Scientist: Which surface does this nanobody cover? The target is a MutS-like N-terminal domain-containing protein from Bacteroides.

Target: MIELFDNLKNIYPDKIILLRIDNYYELYREDAKRASGVLHINALTRIVNDEDISVIRFHMQDLSRNLEKLVRGGLKVAIYDDKL

Starting nanobody: QVQLQESGGGLVQAGGSLRLSCAASGNSISNYVLGWYRQAPGKEREFVAGIAGDATNEADSVKGRFTISRDNAKNTVYLQMNSLKPEDTAVYYCAAFRSRYSSTYWGQGTQVTVSS

Folding the sequences together gives this model.
């Protein structure tokens, strides 16, 4: 998952990336830290390949509300949702 | 899952052009985020260009010279490389990314050598 996020950041360097994971959206690294302040959700630490990575997650039912907060907070957002 | 096969590499003079192809089988490339990466001897693999849906971006070091594109009907991703420089010498890899399975799929790589 972190490899997909990193590749998406290469494609959308100026956007916050929301990744759909099952019934949740997740944000990683600096995106998670930036979103934490806007959404008032504490970032957690996940260890991936011996690296500490900041993560925020929220349930997909909260997407519209949280997306509105992110955009009103001045952030550009790209959503990656596995359609298949 | 998807299998990727790069082609189009070779030896080229500085200032020349090459087009790399990445043929996919086993799944449609429209289901993936796709990218080109390269690795020169003694260096870490680095991003060259990527495509997600209609969005593309190229690394700053190649912007204006390299262009990523795709042909969904041929299930193939391309890297057009113009104005090649000796520092572009590397093995070029095609990669496919998808969130559902967390797997990254890589091709075997194709060598590009740019002589001065």
């Amino acid at each position: 998952m972190i490899e997909l996020f990193d590749n998406l950041k290469n494609i959308y360097p100026d956007k916050i990336i929301l990744l759909r994971i099952d019934n949740y959206y997740e944000l990683y690294r600096e995106d998670a830290k930036r979103a934490s302040g806007v959404l008032h959700i504490n970032a957690l630490t996940r260890i991936v390949n011996d690296e500490d990575i900041s993560v925020i997650r929220f349930h997909m039912q909260d997407l519209s509300r949280n997306l509105e907060k992110l955009v009103r907070g001045g952030l550009k957002v790209a959503i990656y949702d596995d359609k298949l | 899952q998807v299998q990727l096969q790069e082609s189009g590499g070779g030896l080229v003079q500085a200032g020349g052009s090459l087009r790399l192809s990445c043929a996919a089988s086993g799944n449609s490339i429209s289901n993936y985020v796709l990218g080109w990466y390269r690795q020169a001897p003694g260096k870490e693999r680095e991003f060259v260009a990527g495509i997600a849906g209609d969005a593309t971006n190229e690394a700053d070091s190649v912007k204006g010279r390299f262009t990523i594109s795709r042909d969904n009907a041929k299930n193939t991703v391309y890297l057009q490389m113009n104005s090649l420089k000796p520092e572009d010498t590397a093995v070029y890899y095609c990669a496919a990314f998808r969130s559902r399975y967390s797997s990254t799929y890589w091709g075997q790589g194709t060598q590009v050598t740019v002589s001065s």

Colleague: A helical face running from the target's E3 to I11, the following loop, and Y80 and D82 near the C-terminus. Numbering is sequential along each chain, without an antibody scheme. Every structure and outcome here is computed rather than measured.

Scientist: The first candidate is I51K/A52F, in the binder's CDR2. I51 grazes the target's I11, and A52 rests against it. How should it rank against the start?

Colleague: Above it in predicted binding, so it becomes the reference. F52 reaches L8 and Y80, while K51 stays peripheral. A ring suits that hydrophobic patch, though neither mutation is isolated.

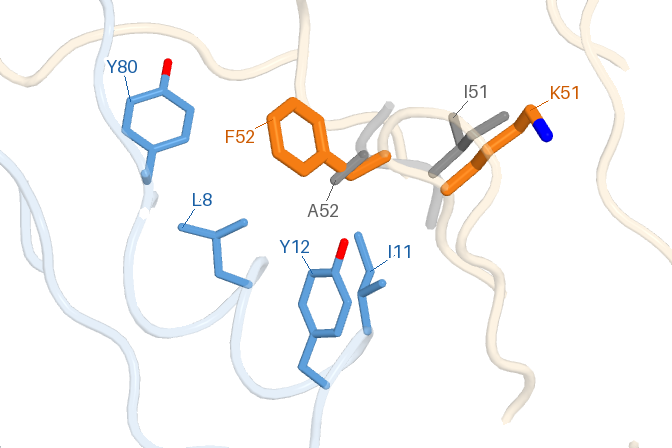
I51K/A52F near L8, I11 and Y80, with old side chains gray, new ones orange and target residues blue. Here and below, any dashes link polar atoms that lie close in one sampled model; only those that persist from model to model count as bonds in the text.

Scientist: In CDR1, the binder's V33 sits against L4, N7 and L8, and L34 brushes I11. Keep or cut V33N/L34K?

Colleague: Cut; predicted binding falls sharply, and no reliable pose emerges. Polar asparagine probably suits the target's leucines poorly, and lysine may disturb the nanobody's core.

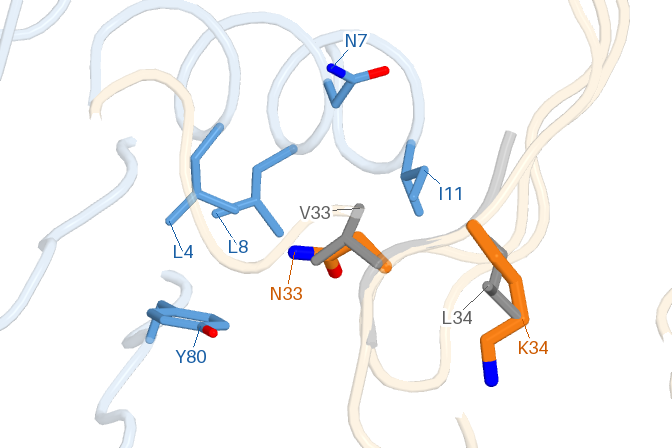
V33N/L34K laid onto the earlier pose, near L4, N7 and L8.

Scientist: The binder's T56 skims I11, and S99 in CDR3 hydrogen-bonds to Y80 and D82. Can T56I/S99T out-bind the reference?

Colleague: No, it is predicted to fall short. I56 stays marginal, while T99 leans on L4 and Y80 without serine's hydrogen bonds, and F52 loses L8. Those losses may contribute.

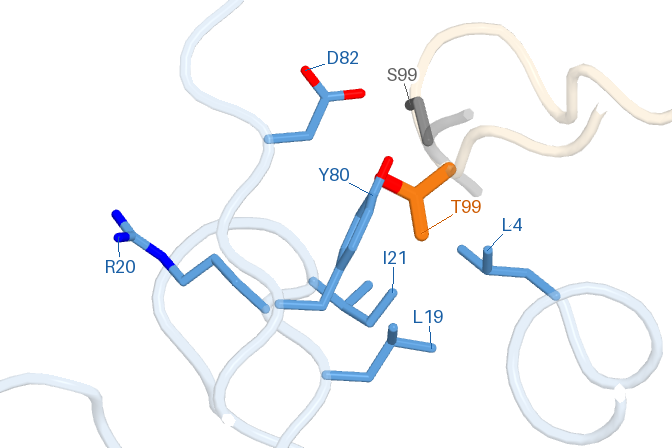
S99T near L4, Y80 and D82.

Scientist: Our F52 contacts L8 and Y80, G53 has no steady partner, S99 bonds to Y80 and D82, and T104 to E3. True or false: F52A/G53F/S99T/T104S would outperform the reference.

Colleague: False, they roughly tie in the prediction, so the reference stays. A52 meets I11 and Y12, F53 grazes Y80, T99 contacts L4 and Y80, and S104 keeps the E3 bond. Evidently F52 and S99 are replaceable in some combinations.

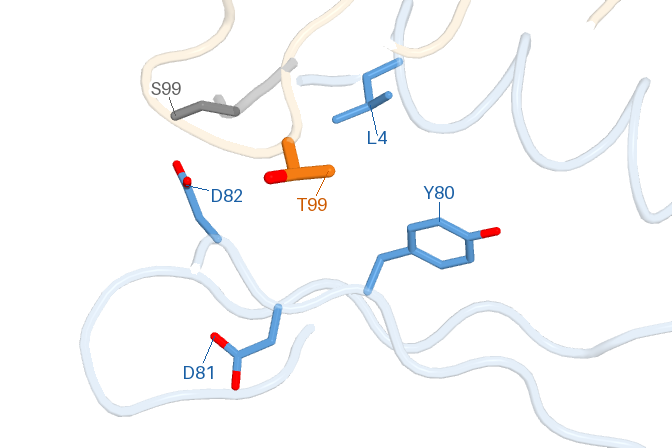
S99T beside L4, Y80 and D82.

Scientist: Neither G35 nor Y101 of the binder steadily touches the target. Where does G35I/Y101G rank?

Colleague: Above the reference in modelled binding, and both mutations carry forward. I35 settles against N7, V33 trades N7 for Y80, and G101 makes no steady contact. Isoleucine plausibly fills space glycine left empty, although Y101G could matter too.

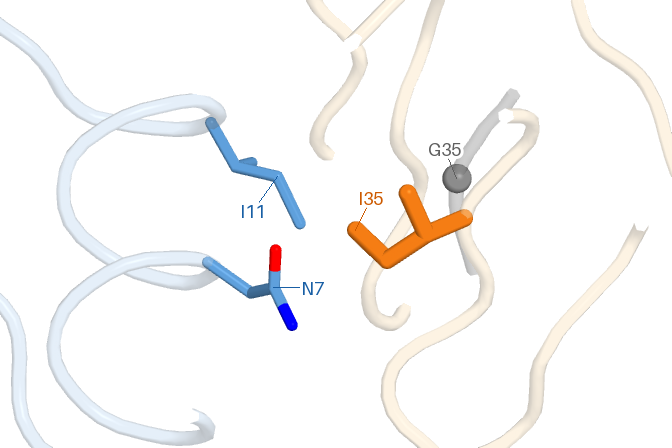
G35I near N7 and I11.

Scientist: What is your call on A55I/R100V? The binder's A55 lies against Y12, and R100 lightly touches D82 and K83.

Colleague: Cut; binding is predicted to be far worse, with no dependable pose. Isoleucine may crowd Y12, and valine removes a positive charge near acidic D82.

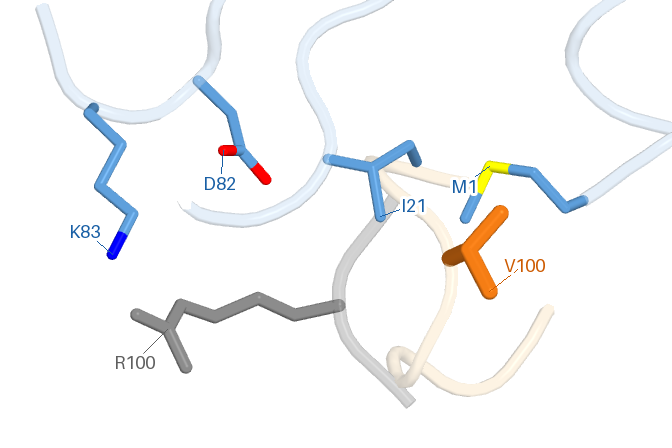
R100V laid onto the earlier pose, near D82 and K83.

Scientist: Our F52 rests on L8 and Y80, and R98 forms a salt bridge with D82. Can F52L/R98W beat the reference?

Colleague: No, it falls far short in the prediction. L52 retains only Y80, and W98 contacts the target's L84 instead of pairing with D82. Since an earlier candidate ties without F52, I suspect the lost arginine more.

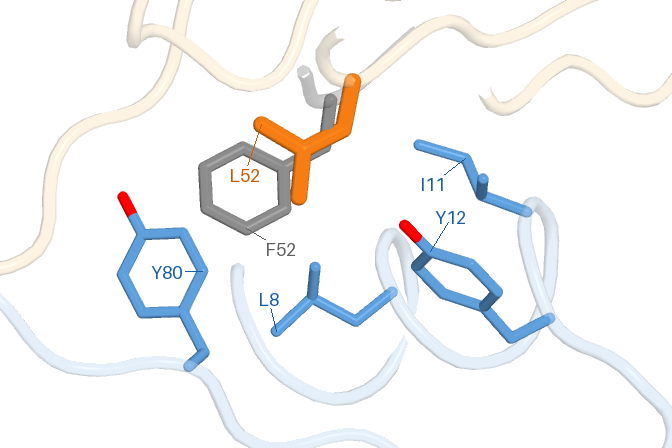
F52L near L8 and Y80.

Scientist: The binder's I35 contacts N7, G50 skims I11, N57 touches I11 and bonds to the N10 backbone, and R98 pairs with D82. True or false: I35L/G50R/N57R/R98Y would do better.

Colleague: False, it is expected to do far worse, and no convincing pose appears. Two new arginines may crowd the helix while the salt bridge disappears, but the causes are entangled.

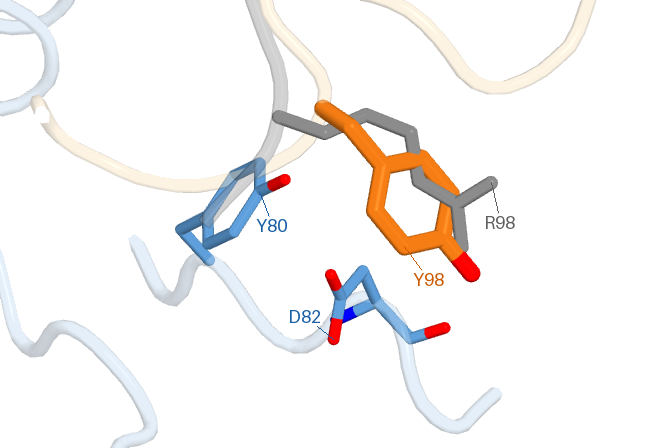
R98Y laid onto the earlier pose, near Y80 and D82.

Scientist: How would you rank V33L/T56S/R98I/S99N? Our V33 contacts L4, L8 and Y80, T56 brushes I11, R98 pairs with D82, and S99 touches M1 and bonds to Y80 and D82.

Colleague: Far below the reference in predicted binding. L33 shifts to L8 and I11, while S56, I98 and N99 only graze the target. CDR3 gives up its polar hold on Y80 and D82, a likely cost.

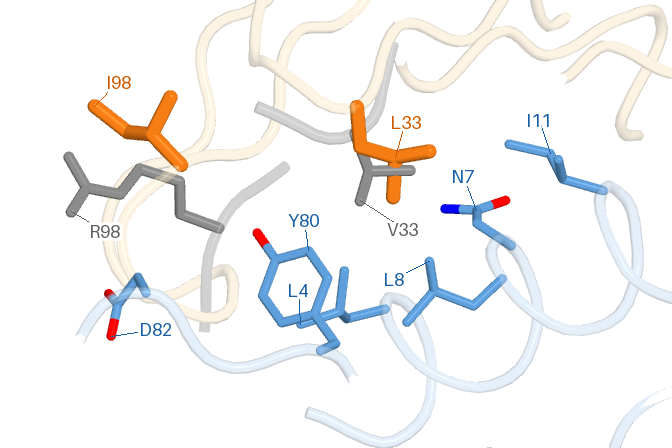
V33L and R98I near L8, I11, Y80 and D82.

Scientist: Keep or cut V33L/I35V/G50Y/K51R? The binder's V33 meets L4, L8 and Y80, I35 meets N7, and G50 and K51 skim I11.

Colleague: Cut; modelled binding drops steeply, without a trustworthy pose. The hydrophobic swaps look conservative but change the shape facing the helix, and tyrosine may not fit where glycine sits.

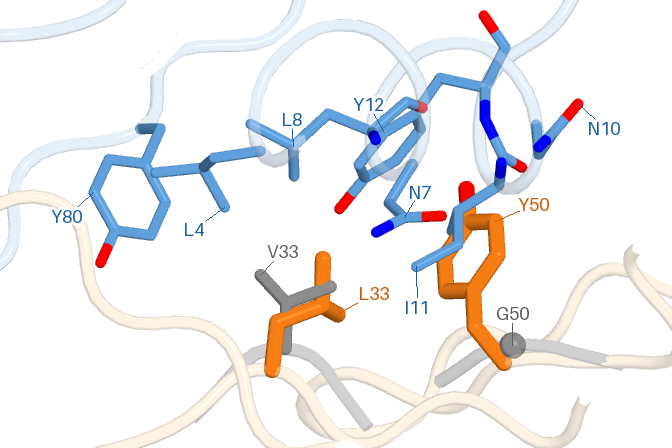
V33L and G50Y laid onto the earlier pose, near L4, L8 and I11.

Scientist: Our T56 brushes I11, F97 lies against E3 and N7, and S102 and T104 now have no steady partners. Can T56H/F97Y/S102K/T104S out-bind the reference?

Colleague: Yes, it is predicted to, and it becomes the reference. Y97 contacts E3 and L4 and hydrogen-bonds to E3. H56 stays marginal, and K102 and S104 make no steady contact. Tyrosine's hydroxyl suits glutamate, a plausible explanation, though the four mutations arrive together.

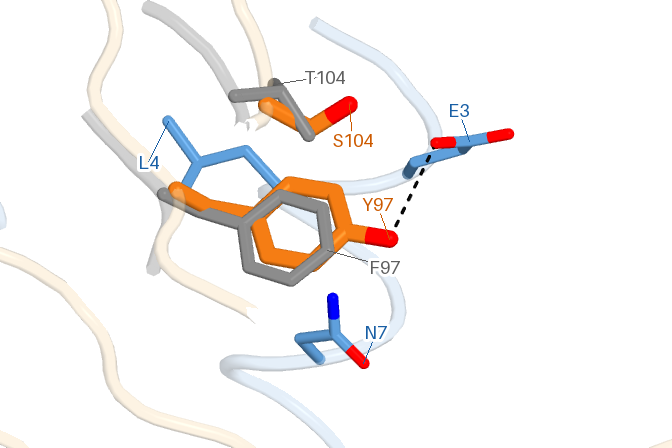
F97Y and T104S near E3, L4 and N7.

Scientist: The binder's V33 still contacts L4, L8 and Y80, and A55 contacts Y12. True or false: V33N/A55V would outperform the reference.

Colleague: False, its predicted binding is much poorer, with no reliable pose. Again a polar group replaces valine at a hydrophobic patch, and a branched residue at 55 may be too bulky.

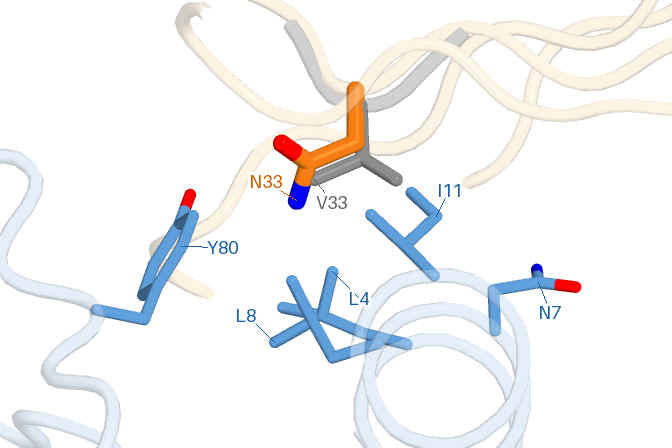
V33N laid onto the earlier pose, near L4, L8 and Y80.

Scientist: Where does I35F/R98L rank? Our I35 rests on N7, while R98 now only brushes L4, Y80 and D82.

Colleague: Far below the reference in the prediction, and without a credible pose. Phenylalanine may overfill the space beside N7. Arginine might still help through its charge, but its light contacts explain little.

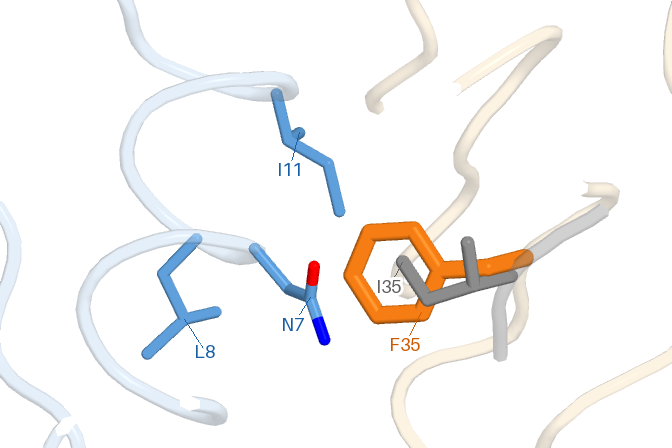
I35F laid onto the earlier pose, near N7, L8 and I11.

Scientist: And your call on I35G/Y97F? The binder's I35 contacts N7, and Y97 touches L4 and bonds to E3.

Colleague: Cut; predicted binding worsens. G35 has no steady contact, F97 keeps its packing without the hydrogen bond, and R100 loses a bond to the D82 backbone. S104 picks up E3, apparently not enough. Reverting both supports the value of I35, Y97 or both.

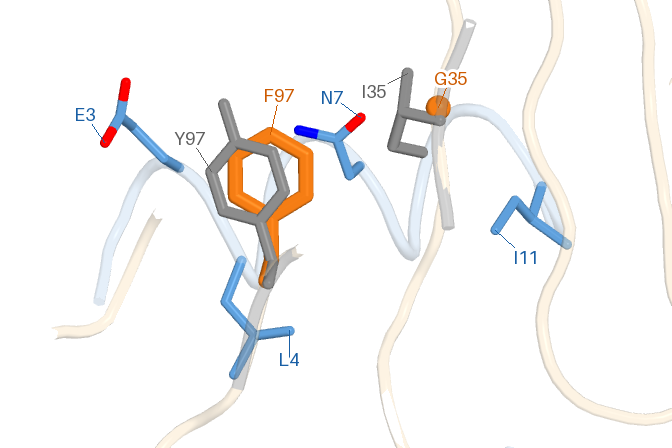
I35G/Y97F near E3, L4 and N7.

Scientist: Our K51 skims I11, and S99 bonds to the Y80 backbone region and D82. Can K51G/S99R beat the reference?

Colleague: No, it falls short in the model. G51 stays marginal, while R99 reaches M1, I21, Y80 and D82 and bonds to the R20 backbone. However, F52 loses L8 and R100 its D82 backbone bond. The added reach may displace neighbors, or glycine may loosen CDR2.

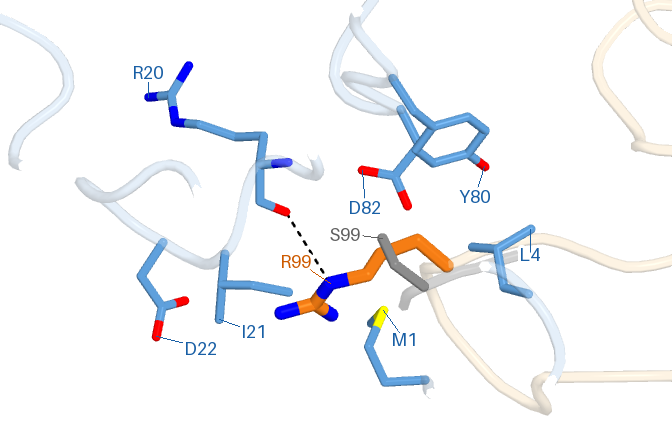
S99R near M1, R20, I21, Y80 and D82.

Scientist: The binder's V33 sits on L4, L8 and Y80, and G50 grazes I11. True or false: V33I/G50W would outperform the reference.

Colleague: False, it is expected to do far worse, with no dependable pose. Tryptophan probably lacks room, consistent with the other large residues at 50, though isoleucine could also misfit.

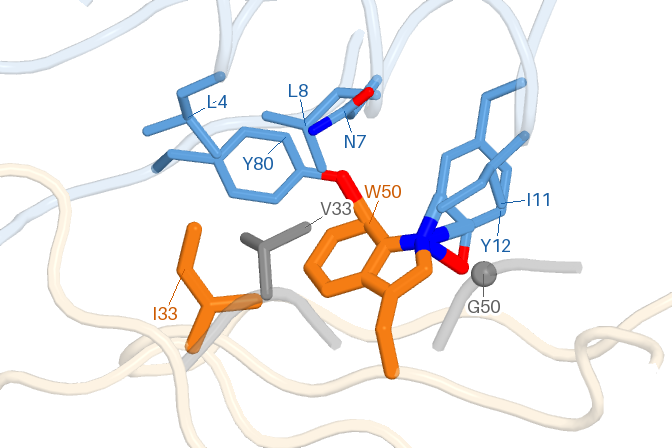
V33I/G50W laid onto the earlier pose, near L4, L8, I11 and Y80.

Scientist: Which design comes out best overall?

Colleague: The one carrying G35I/I51K/A52F/T56H/F97Y/Y101G/S102K/T104S. It is predicted to bind far better than the start, with moderate confidence in the interface.

Its sequence: QVQLQESGGGLVQAGGSLRLSCAASGNSISNYVLIWYRQAPGKEREFVAGKFGDAHNEADSVKGRFTISRDNAKNTVYLQMNSLKPEDTAVYYCAAYRSRGKSSYWGQGTQVTVSS

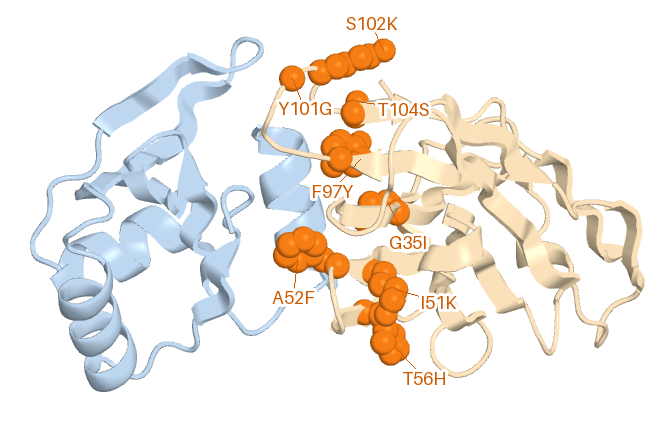
The final complex, with target pale blue, binder pale orange and side chains differing from the start as orange spheres.

Scientist: So what does this target want from a binder?

Colleague: The predictions favor hydrophobic cover for the target's L4, L8 and Y80, supplied by the binder's compact V33 and aromatic F52. Along the helix, I35 and Y37 meet N7, F47 and N57 meet N10, and small A55 lies against Y12 in the following loop. The acidic ends favor polar partners: Y97 donates a hydrogen bond to E3, S99 bonds to Y80 and D82, and R100 forms a salt bridge with D82.

The predictions disfavor replacing V33, adding bulk at 50 or 55, and removing arginine at 98 or 100. Those mutations always come with others, so each warning is an inference.